# Designing a minibinder against the metal-dependent hydrolase YfiT

The target was the bacterial metal-dependent hydrolase YfiT.

Target sequence: MTHTERLRKIEAYGQAYDKLIAALPQFPREMWQYRAGPEGWTIHEIIVHIADSEANSYARCRRCIAEPGLTVMAYDETAWARKLNYHAQSPEAALELFKQLRAASYHLIKTLPETAWANTIAHPENGVMTLDDWLDVYARHAPDHIAQMQEVYAAWHAQQV

Starting binder sequence: MRFRHFGPRVYNIALVDYGYDPLREYLRELRREYDAAAADGSLSPEDLAALRAEIREVYYALV

The predicted pose of the binder on its target:
Amino acid sequence: MTHTERLRKIEAYGQAYDKLIAALPQFPREMWQYRAGPEGWTIHEIIVHIADSEANSYARCRRCIAEPGLTVMAYDETAWARKLNYHAQSPEAALELFKQLRAASYHLIKTLPETAWANTIAHPENGVMTLDDWLDVYARHAPDHIAQMQEVYAAWHAQQV
Amino acid sequence: MRFRHFGPRVYNIALVDYGYDPLREYLRELRREYDAAAADGSLSPEDLAALRAEIREVYYALV
């Protein structure tokens, strides 16, 4: 990753909360628990997942910076959504948690020397990742989930005709 | 090339209909293929890189 490309991704990373909040009005609150397929996720579950995924990325980021070369834990997103009862959790609390975690990591990564971006962690499913790879994942994470929410909305809307 | 990038929209449609479990099993299959091919040299460097890129894209859809 080039220096200029990294700076662009860092700014996209830092804008994620504002982009998410701006996108949510596309989805009427009445359909946030709509499930297109029996194993698919609802918008409500995606919002709570975004916060839990951010908590995991928060820890991975800090391990990569401070304790490079370690293996990090994967987690089972399906098990978390079911066993932690995501529909019983507040989407508003999840959005606030995401905002704070993202802001802390954004301000941290803006201070890093160039050499830190070559640090690695090992992910059991993806393999060895640099801090640049971590940034690439999480700079697109909220936009990718907004696109996922748009597909849920499209499926719901198609049934309203 | 034996592998295809389906793109984020295809993975999102699969997530809407089938959830995370089938896509995660696909990732595990890709990882097994990659590890085997890396160990025995059975894929060209181009094909091995394409397989690694597919693993990355599927992982990104799962995060």

All structures and binding effects described here are model predictions, and experiments might show something different.

## I55V/Y59F

Both changes lay in the binder's third helix, where Ile55 grazed the target's Glu125 and Asn126, and Tyr59 rested against its His123, Asn126 and Met129. The modelled interaction got stronger, and this variant became the running best.

Val55 and Phe59 kept the same neighbours, while binder Arg31 gained a hydrogen bond to the backbone of target Glu125. Dropping the tyrosine hydroxyl may have suited a partly buried site, but the two changes were not tested separately.

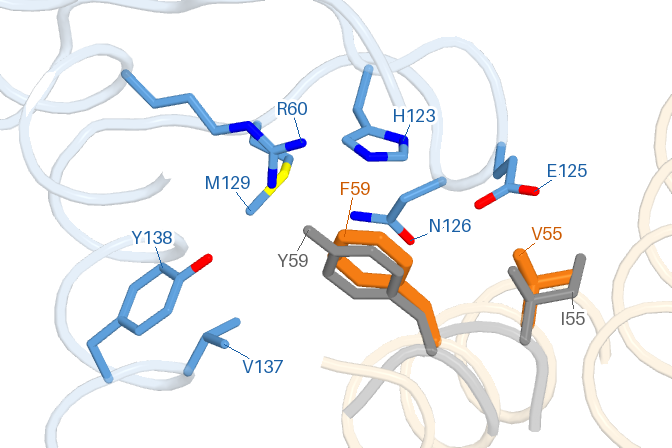
Y59F and I55V near target His123, Glu125, Asn126 and Met129, with old side chains in gray, new ones in orange and target residues in blue. Each close-up shows one of several predicted models, with close polar atoms joined by dashes; the text follows the consensus of the predictions, so the two can differ.

## Y18F

Tyr18, in the binder's first helix, only brushed Glu39 and Gly40 in a target loop. Replacing it with phenylalanine left the modelled interaction about the same, and the running best stood. Phe18 made the same glancing contacts, so the hydroxyl seemed to matter little.

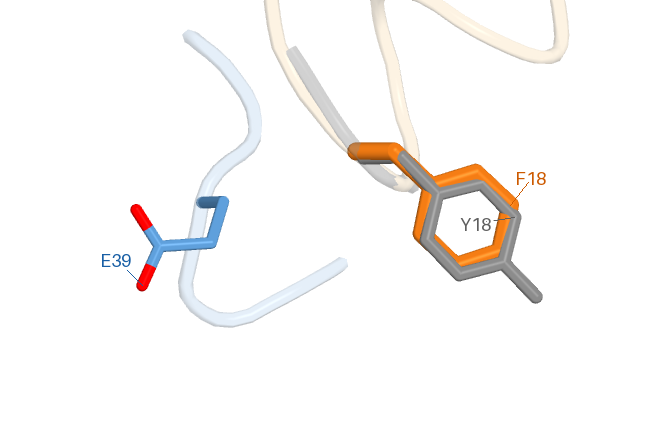
Y18F beside target Glu39.

## Y20R

In the binder's second helix, Tyr20 lay against the target's Trp41 and Glu77. With arginine there, the modelled interaction grew stronger, and the change was carried forward.

Arg20 still leaned on Trp41, though it formed no salt bridge in this model. Neighbouring binder Asp21 lost both its hydrogen bond to target Thr78 and its unfavourable closeness to target Asp76. A positive side chain probably suited this acidic patch.

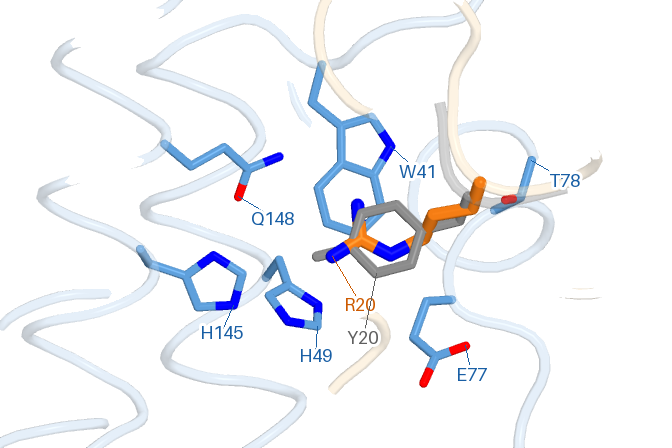
Y20R with target Trp41, His49, Glu77 and Thr78.

## I13L

Ile13, in the first helix, made marginal contact with target Glu151. The modelled interaction was essentially unchanged by leucine, which was not kept. Leu13 sat more fully against Glu151, but exchanging similar hydrophobic side chains beside a charged residue apparently offered little.

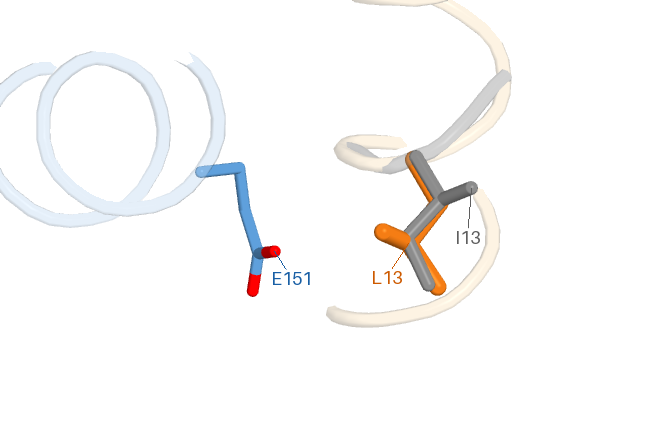
I13L next to target Glu151.

## D21N/Y60W

Asp21, in the second helix, now only skimmed target Thr78. Tyr60, in the third, hydrogen-bonded to target Asp136 and lay against it, Val137 and Arg140. The modelled interaction became much weaker, and the pair was dropped.

The binder could not be placed reliably, so there were no new contacts to interpret. Tryptophan lacks the hydroxyl and may have been too bulky, but D21N could also have been responsible.

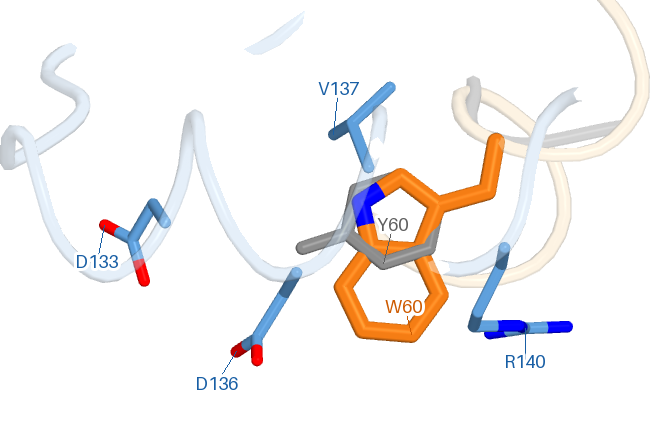
Y60W near target Asp133, Asp136, Val137 and Arg140.

## P8R/D17R/Y60K

In the first helix, Pro8 had no consistent contact with the target, and Asp17 just reached its Gly37 and Pro38. Tyr60 still held its hydrogen bond to target Asp136. Together, the changes strengthened the modelled interaction and gave a new running best.

Arg8 formed a salt bridge with target Asp144, and Lys60 formed one with Asp136 while touching Val137. Arg17 stayed peripheral, and binder Glu57 lost its salt bridge to target Arg140 in this model. Added positive charge likely complemented the acidic surface, though no single change could be credited.

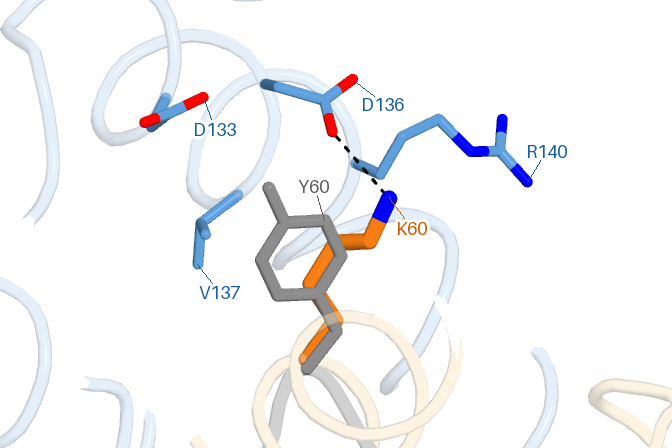
Y60K among target Asp133, Asp136, Val137 and Arg140.

## F59D

The binder's Phe59 was nestled against target His123, Asn126, Met129 and Val137. Aspartate weakened the modelled interaction, so phenylalanine stayed.

Asp59 found no lasting partner, and binder Arg24 and Arg31 lost their hold on target Glu125. A short, charged side chain presumably could not cover the partly hydrophobic surface that the ring had occupied.

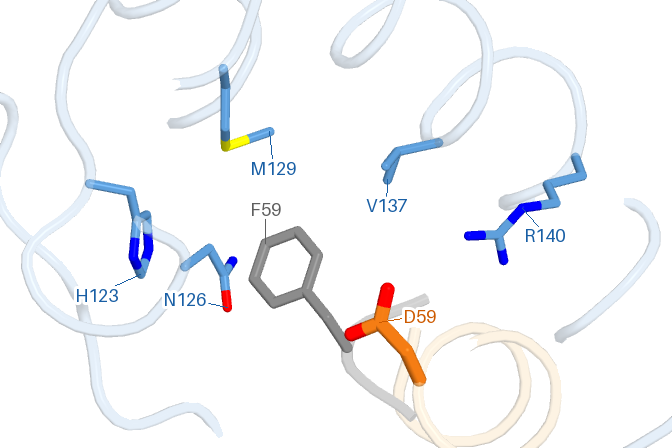
F59D facing target His123, Asn126, Met129 and Val137.

## R20M/R52S

Arg20 rested on target Trp41, while Arg52, in the third helix, hydrogen-bonded to target Asn126 and to the backbone of Asn126 and Val128. This variant's modelled interaction was far weaker, and it was set aside.

Met20 touched Trp41 and Glu77 but carried no charge, and Ser52 no longer engaged the target. Serine was probably too short to replace arginine's hydrogen bonds, although the cost could not be divided between the changes.

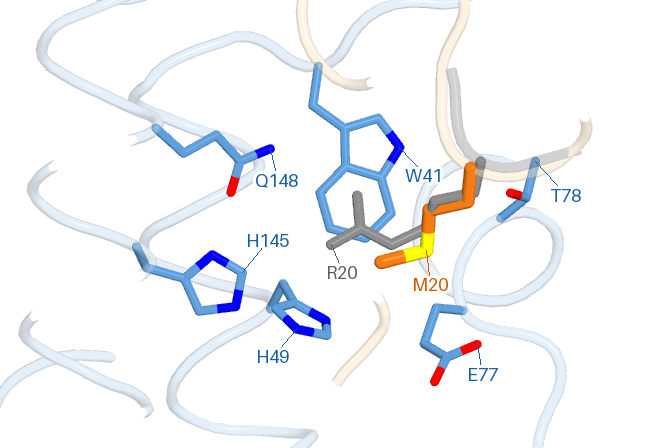
R20M near target Trp41, His49 and Glu77.

## N12I/I13L

These first-helix neighbours faced a target helix, with Asn12 against Gln148 and Ile13 against Glu151. The modelled interaction got stronger, and both changes entered the running best.

Ile12 covered Ala147 as well as Gln148, and Leu13 stayed on Glu151. Binder Arg20 also formed a salt bridge with target Glu77. Since I13L alone had made no clear difference, N12I was the likelier cause, perhaps because a branched nonpolar side chain fitted the alanine and the glutamine's carbon chain.

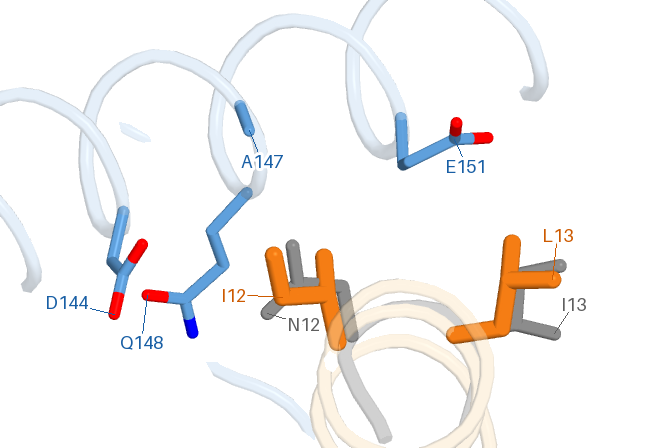
N12I and I13L opposite target Ala147, Gln148 and Glu151.

## R2P

Arg2 sat in the loop at the binder's N-terminus, with no regular contact with the target. Proline left the modelled interaction much as it was and was not adopted. Pro2 did not engage the target either, consistent with a position outside the interface.

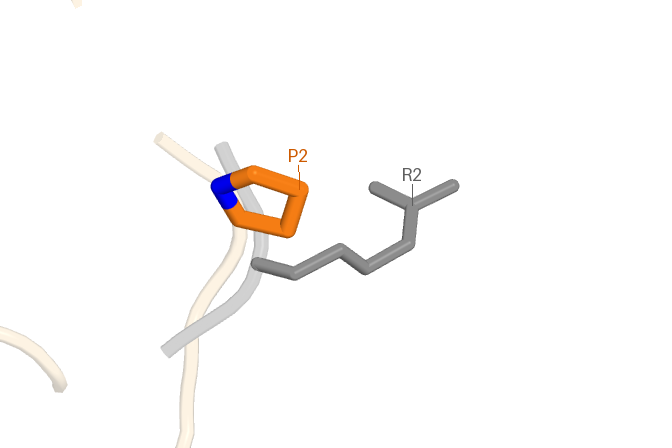
R2P, with no target residue close enough to be drawn.

## R9D/I12W/R20F

By this stage Arg9, in the first helix, had no persistent target partner. Ile12 covered target Ala147 and Gln148, and Arg20 lay on Trp41 while pairing with Glu77. The modelled interaction weakened sharply, and the running best was retained.

Asp9 remained unengaged, Trp12 lay against target Asp144, His145 and Gln148, and Phe20 touched Trp41, His49 and Glu77 without the salt bridge. The backbone of binder Val63 lost its hydrogen bonds to target His141 and His145. The rings may have shifted the binder, and the loss of positive charge may also have hurt.

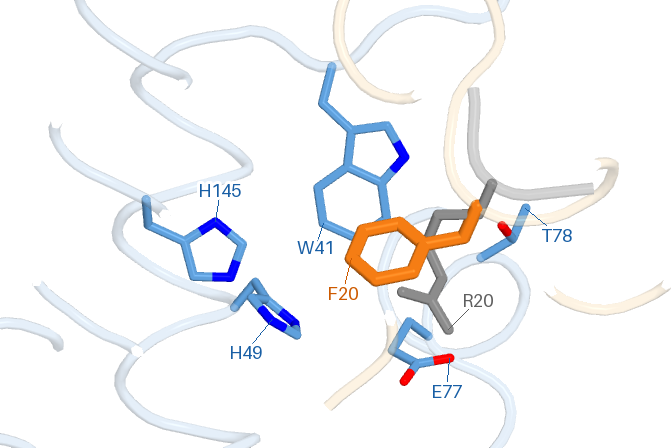
R20F beside target Trp41, His49, Glu77 and His145.

## F6A

Phe6, in the N-terminal loop, made no sustained contact with the target. Trimming it to alanine made the modelled interaction stronger, and this became the running best.

Ala6 was likewise out of contact, and the only gain was binder Arg31 settling against target Asn126. The contacts did not explain the improvement, which may have been indirect.

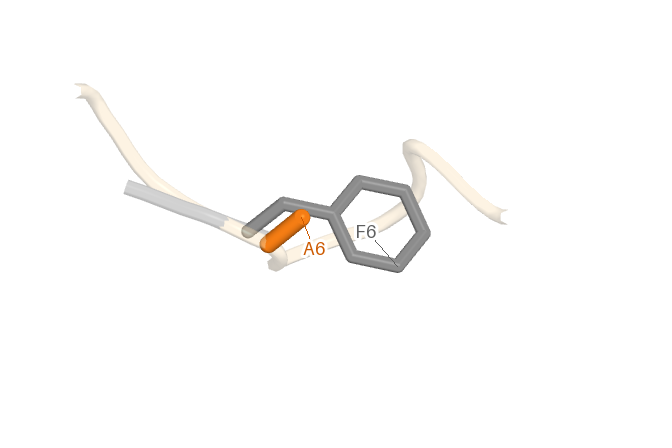
F6A, with no target residue near enough to appear.

## I12A

The binder's Ile12 was seated on target Ala147 and Gln148. A weaker modelled interaction followed the change to alanine, and isoleucine was kept.

Ala12 lost both contacts and merely grazed target Glu151. Elsewhere, salt bridges from binder Arg24 to target Asp76 and from binder Arg56 to target Asp133 disappeared. Position 12 seemed to need enough nonpolar bulk to reach the opposing helix.

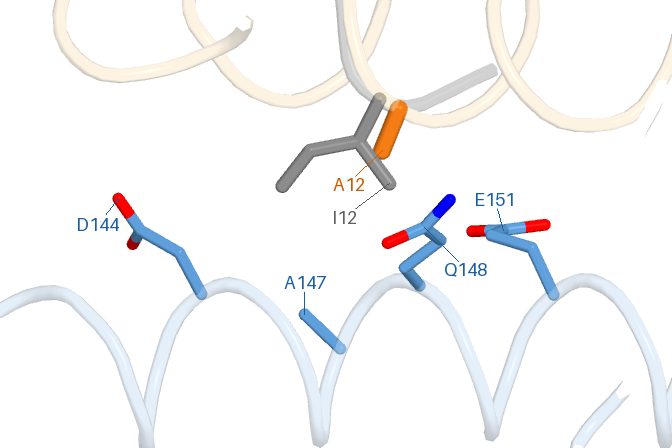
I12A across from target Ala147, Gln148 and Glu151.

## L13Y

Leu13 lay against target Glu151. With tyrosine in its place, the modelled interaction held roughly steady, and the running best did not change.

Tyr13 touched Glu151 only lightly. Binder Arg17 gained a salt bridge to that glutamate, while binder Arg24 lost one to target Glu125, so gains and losses may have cancelled.

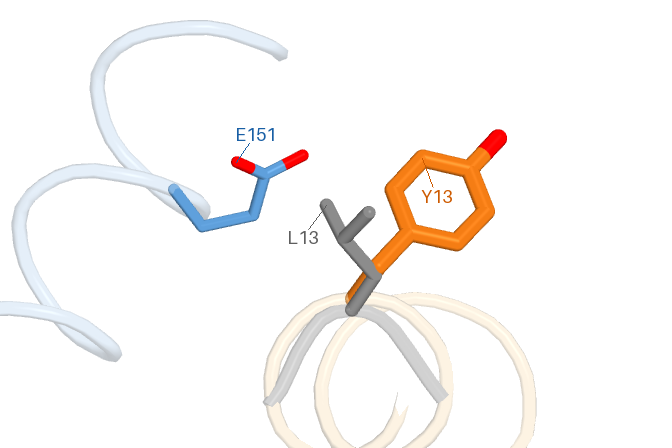
L13Y alongside target Glu151.

## R20I/E57P/F59Y

Arg20 contacted target Trp41 and paired with Glu77. In the third helix, Glu57 again had its salt bridge to target Arg140, and Phe59 covered the patch around Met129. The modelled interaction came out far weaker, and none of these changes was kept.

No dependable binding arrangement emerged. Proline lacks the backbone NH that a helix uses for hydrogen bonding, making E57P a plausible suspect. However, the variant also removed the charge at position 20 and restored the hydroxyl at 59.

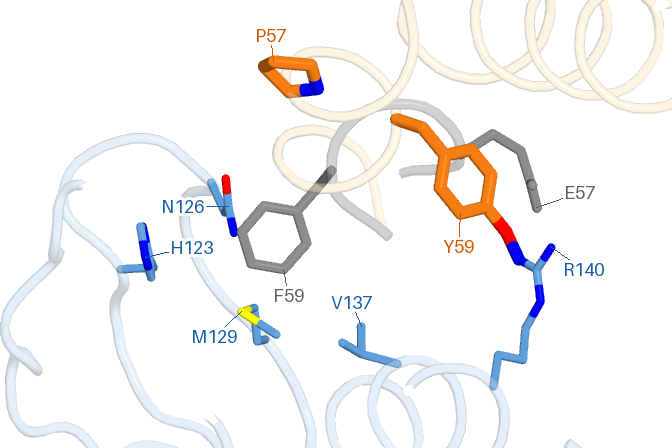
F59Y and E57P near target His123, Met129, Val137 and Arg140.

## R20Y

This change restored the starting residue in place of Arg20, which lay along target Trp41 and formed a salt bridge with Glu77. The modelled interaction got weaker, so arginine remained.

Tyr20 touched both residues but could not form the salt bridge. Binder Asp21 regained its hydrogen bond to target Thr78, while binder Arg56 lost its pairing with target Asp133. Arginine had now been favoured over tyrosine in both directions, suggesting that charge mattered here beyond simple contact.

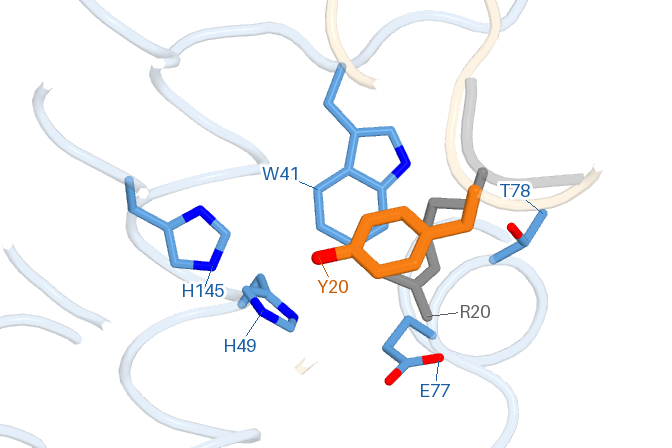
R20Y with target Trp41, Glu77 and Thr78.

## L13I

Here Leu13, resting on target Glu151, was returned to isoleucine. The modelled interaction was about as strong as before, and leucine stayed.

Ile13 kept the Glu151 contact, although binder Val63 lost a backbone hydrogen bond to target His49. This result supported N12I as the source of the earlier gain from N12I/I13L.

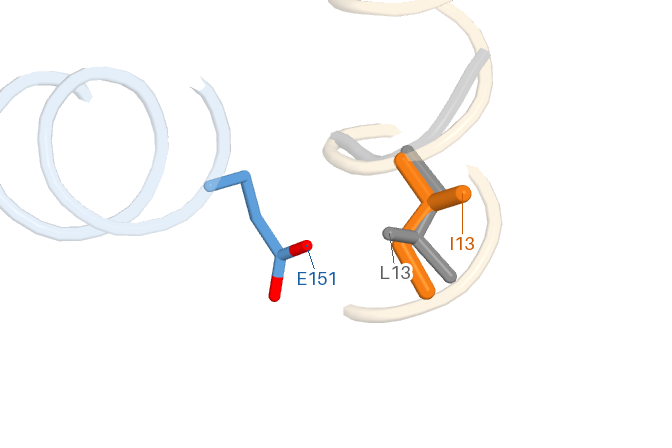
L13I against target Glu151.

## R56E/E57K/F59I

In the third helix, Arg56 paired with target Asp133, Glu57 paired with target Arg140, and Phe59 lay across His123, Asn126, Met129 and Val137. The changes weakened the modelled interaction and were discarded.

Glu56 and Lys57 both lost touch with the target, and Ile59 retained only Asn126. Each charge reversal put a like charge opposite a former partner, and isoleucine covered less surface than the ring. Any of these could have contributed.

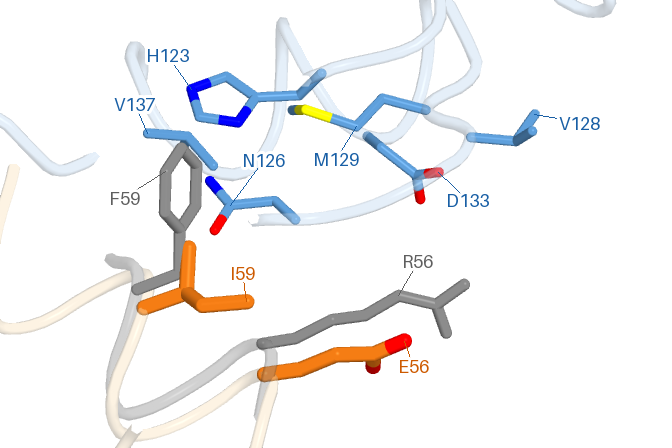
F59I and R56E near target His123, Asn126, Met129 and Asp133.

## V16E/R20Q

Val16, in the first helix, sat against target Glu151 and Val152, while Arg20 engaged Trp41 and Glu77. The modelled interaction became much weaker, leaving the running best in place.

Glu16 touched target Ala36, Glu151 and Val152, bringing a carboxylate into nonpolar and acidic surroundings. Gln20 kept Trp41 but lost Glu77, and binder Arg24 lost its salt bridge to target Asp76. Both changes probably worsened the charge match, though their shares were unknown.

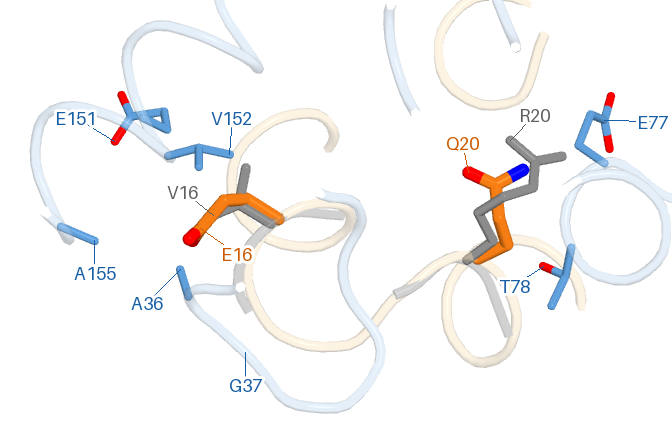
V16E and R20Q with target Ala36, Glu77, Glu151 and Val152.

## The final design

The best design overall was the variant that introduced F6A, carrying F6A/P8R/N12I/I13L/D17R/Y20R/I55V/Y59F/Y60K relative to the start. Its modelled interaction was far stronger than that of the starting binder, and its interface was predicted with confidence.

Final binder sequence: MRFRHAGRRVYILALVRYGRDPLREYLRELRREYDAAAADGSLSPEDLAALRAEVREVFKALV

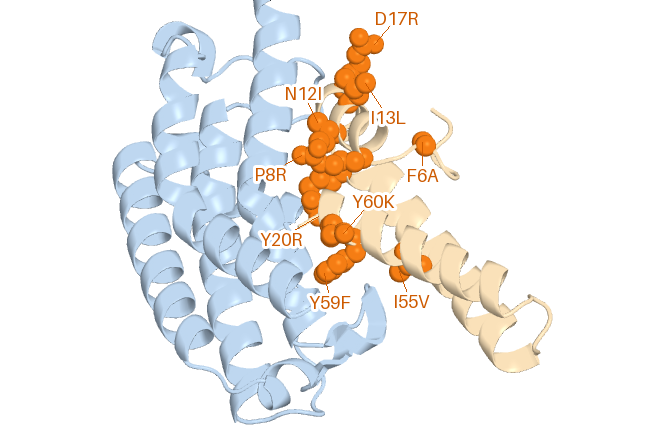
The final complex, with the target in pale blue, the binder in pale orange and side chains that differ from the start as orange spheres.

## What this target wants from a binder

The predictions favoured positive side chains facing the target's acidic residues. The clearest case was binder Arg20, which lay on Trp41 and paired with Glu77. Binder Arg8 paired with Asp144, Arg24 with Asp76, Glu77 and Glu125, Arg56 with Asp133, and Lys60 with Asp136, though none of these was tested alone. Binder Glu57 supplied the opposite charge for target Arg140.

They also favoured nonpolar side chains of suitable size: isoleucine at binder position 12 over target Ala147 and Gln148, and phenylalanine at 59 against His123, Asn126, Met129 and Val137. With less direct support, binder Val16 suited the surface at Glu151 and Val152. Hydrogen bonds completed the interface, from binder Arg31 and Arg52 to the target backbone between Pro124 and Val128, and from the backbone of binder Val63 to target His49, His141 and His145.

Binder positions 2, 13 and 18 tolerated the changes tried, and alanine was favoured over phenylalanine at 6 for unclear reasons. The predictions argued most directly against alanine at 12, tyrosine at 20 and aspartate at 59. Combined changes also suggested avoiding tryptophan at 12 or 60, glutamate at 16, other uncharged residues at 20, a short side chain at 52, charge reversals at 56 and 57, and proline within the third helix.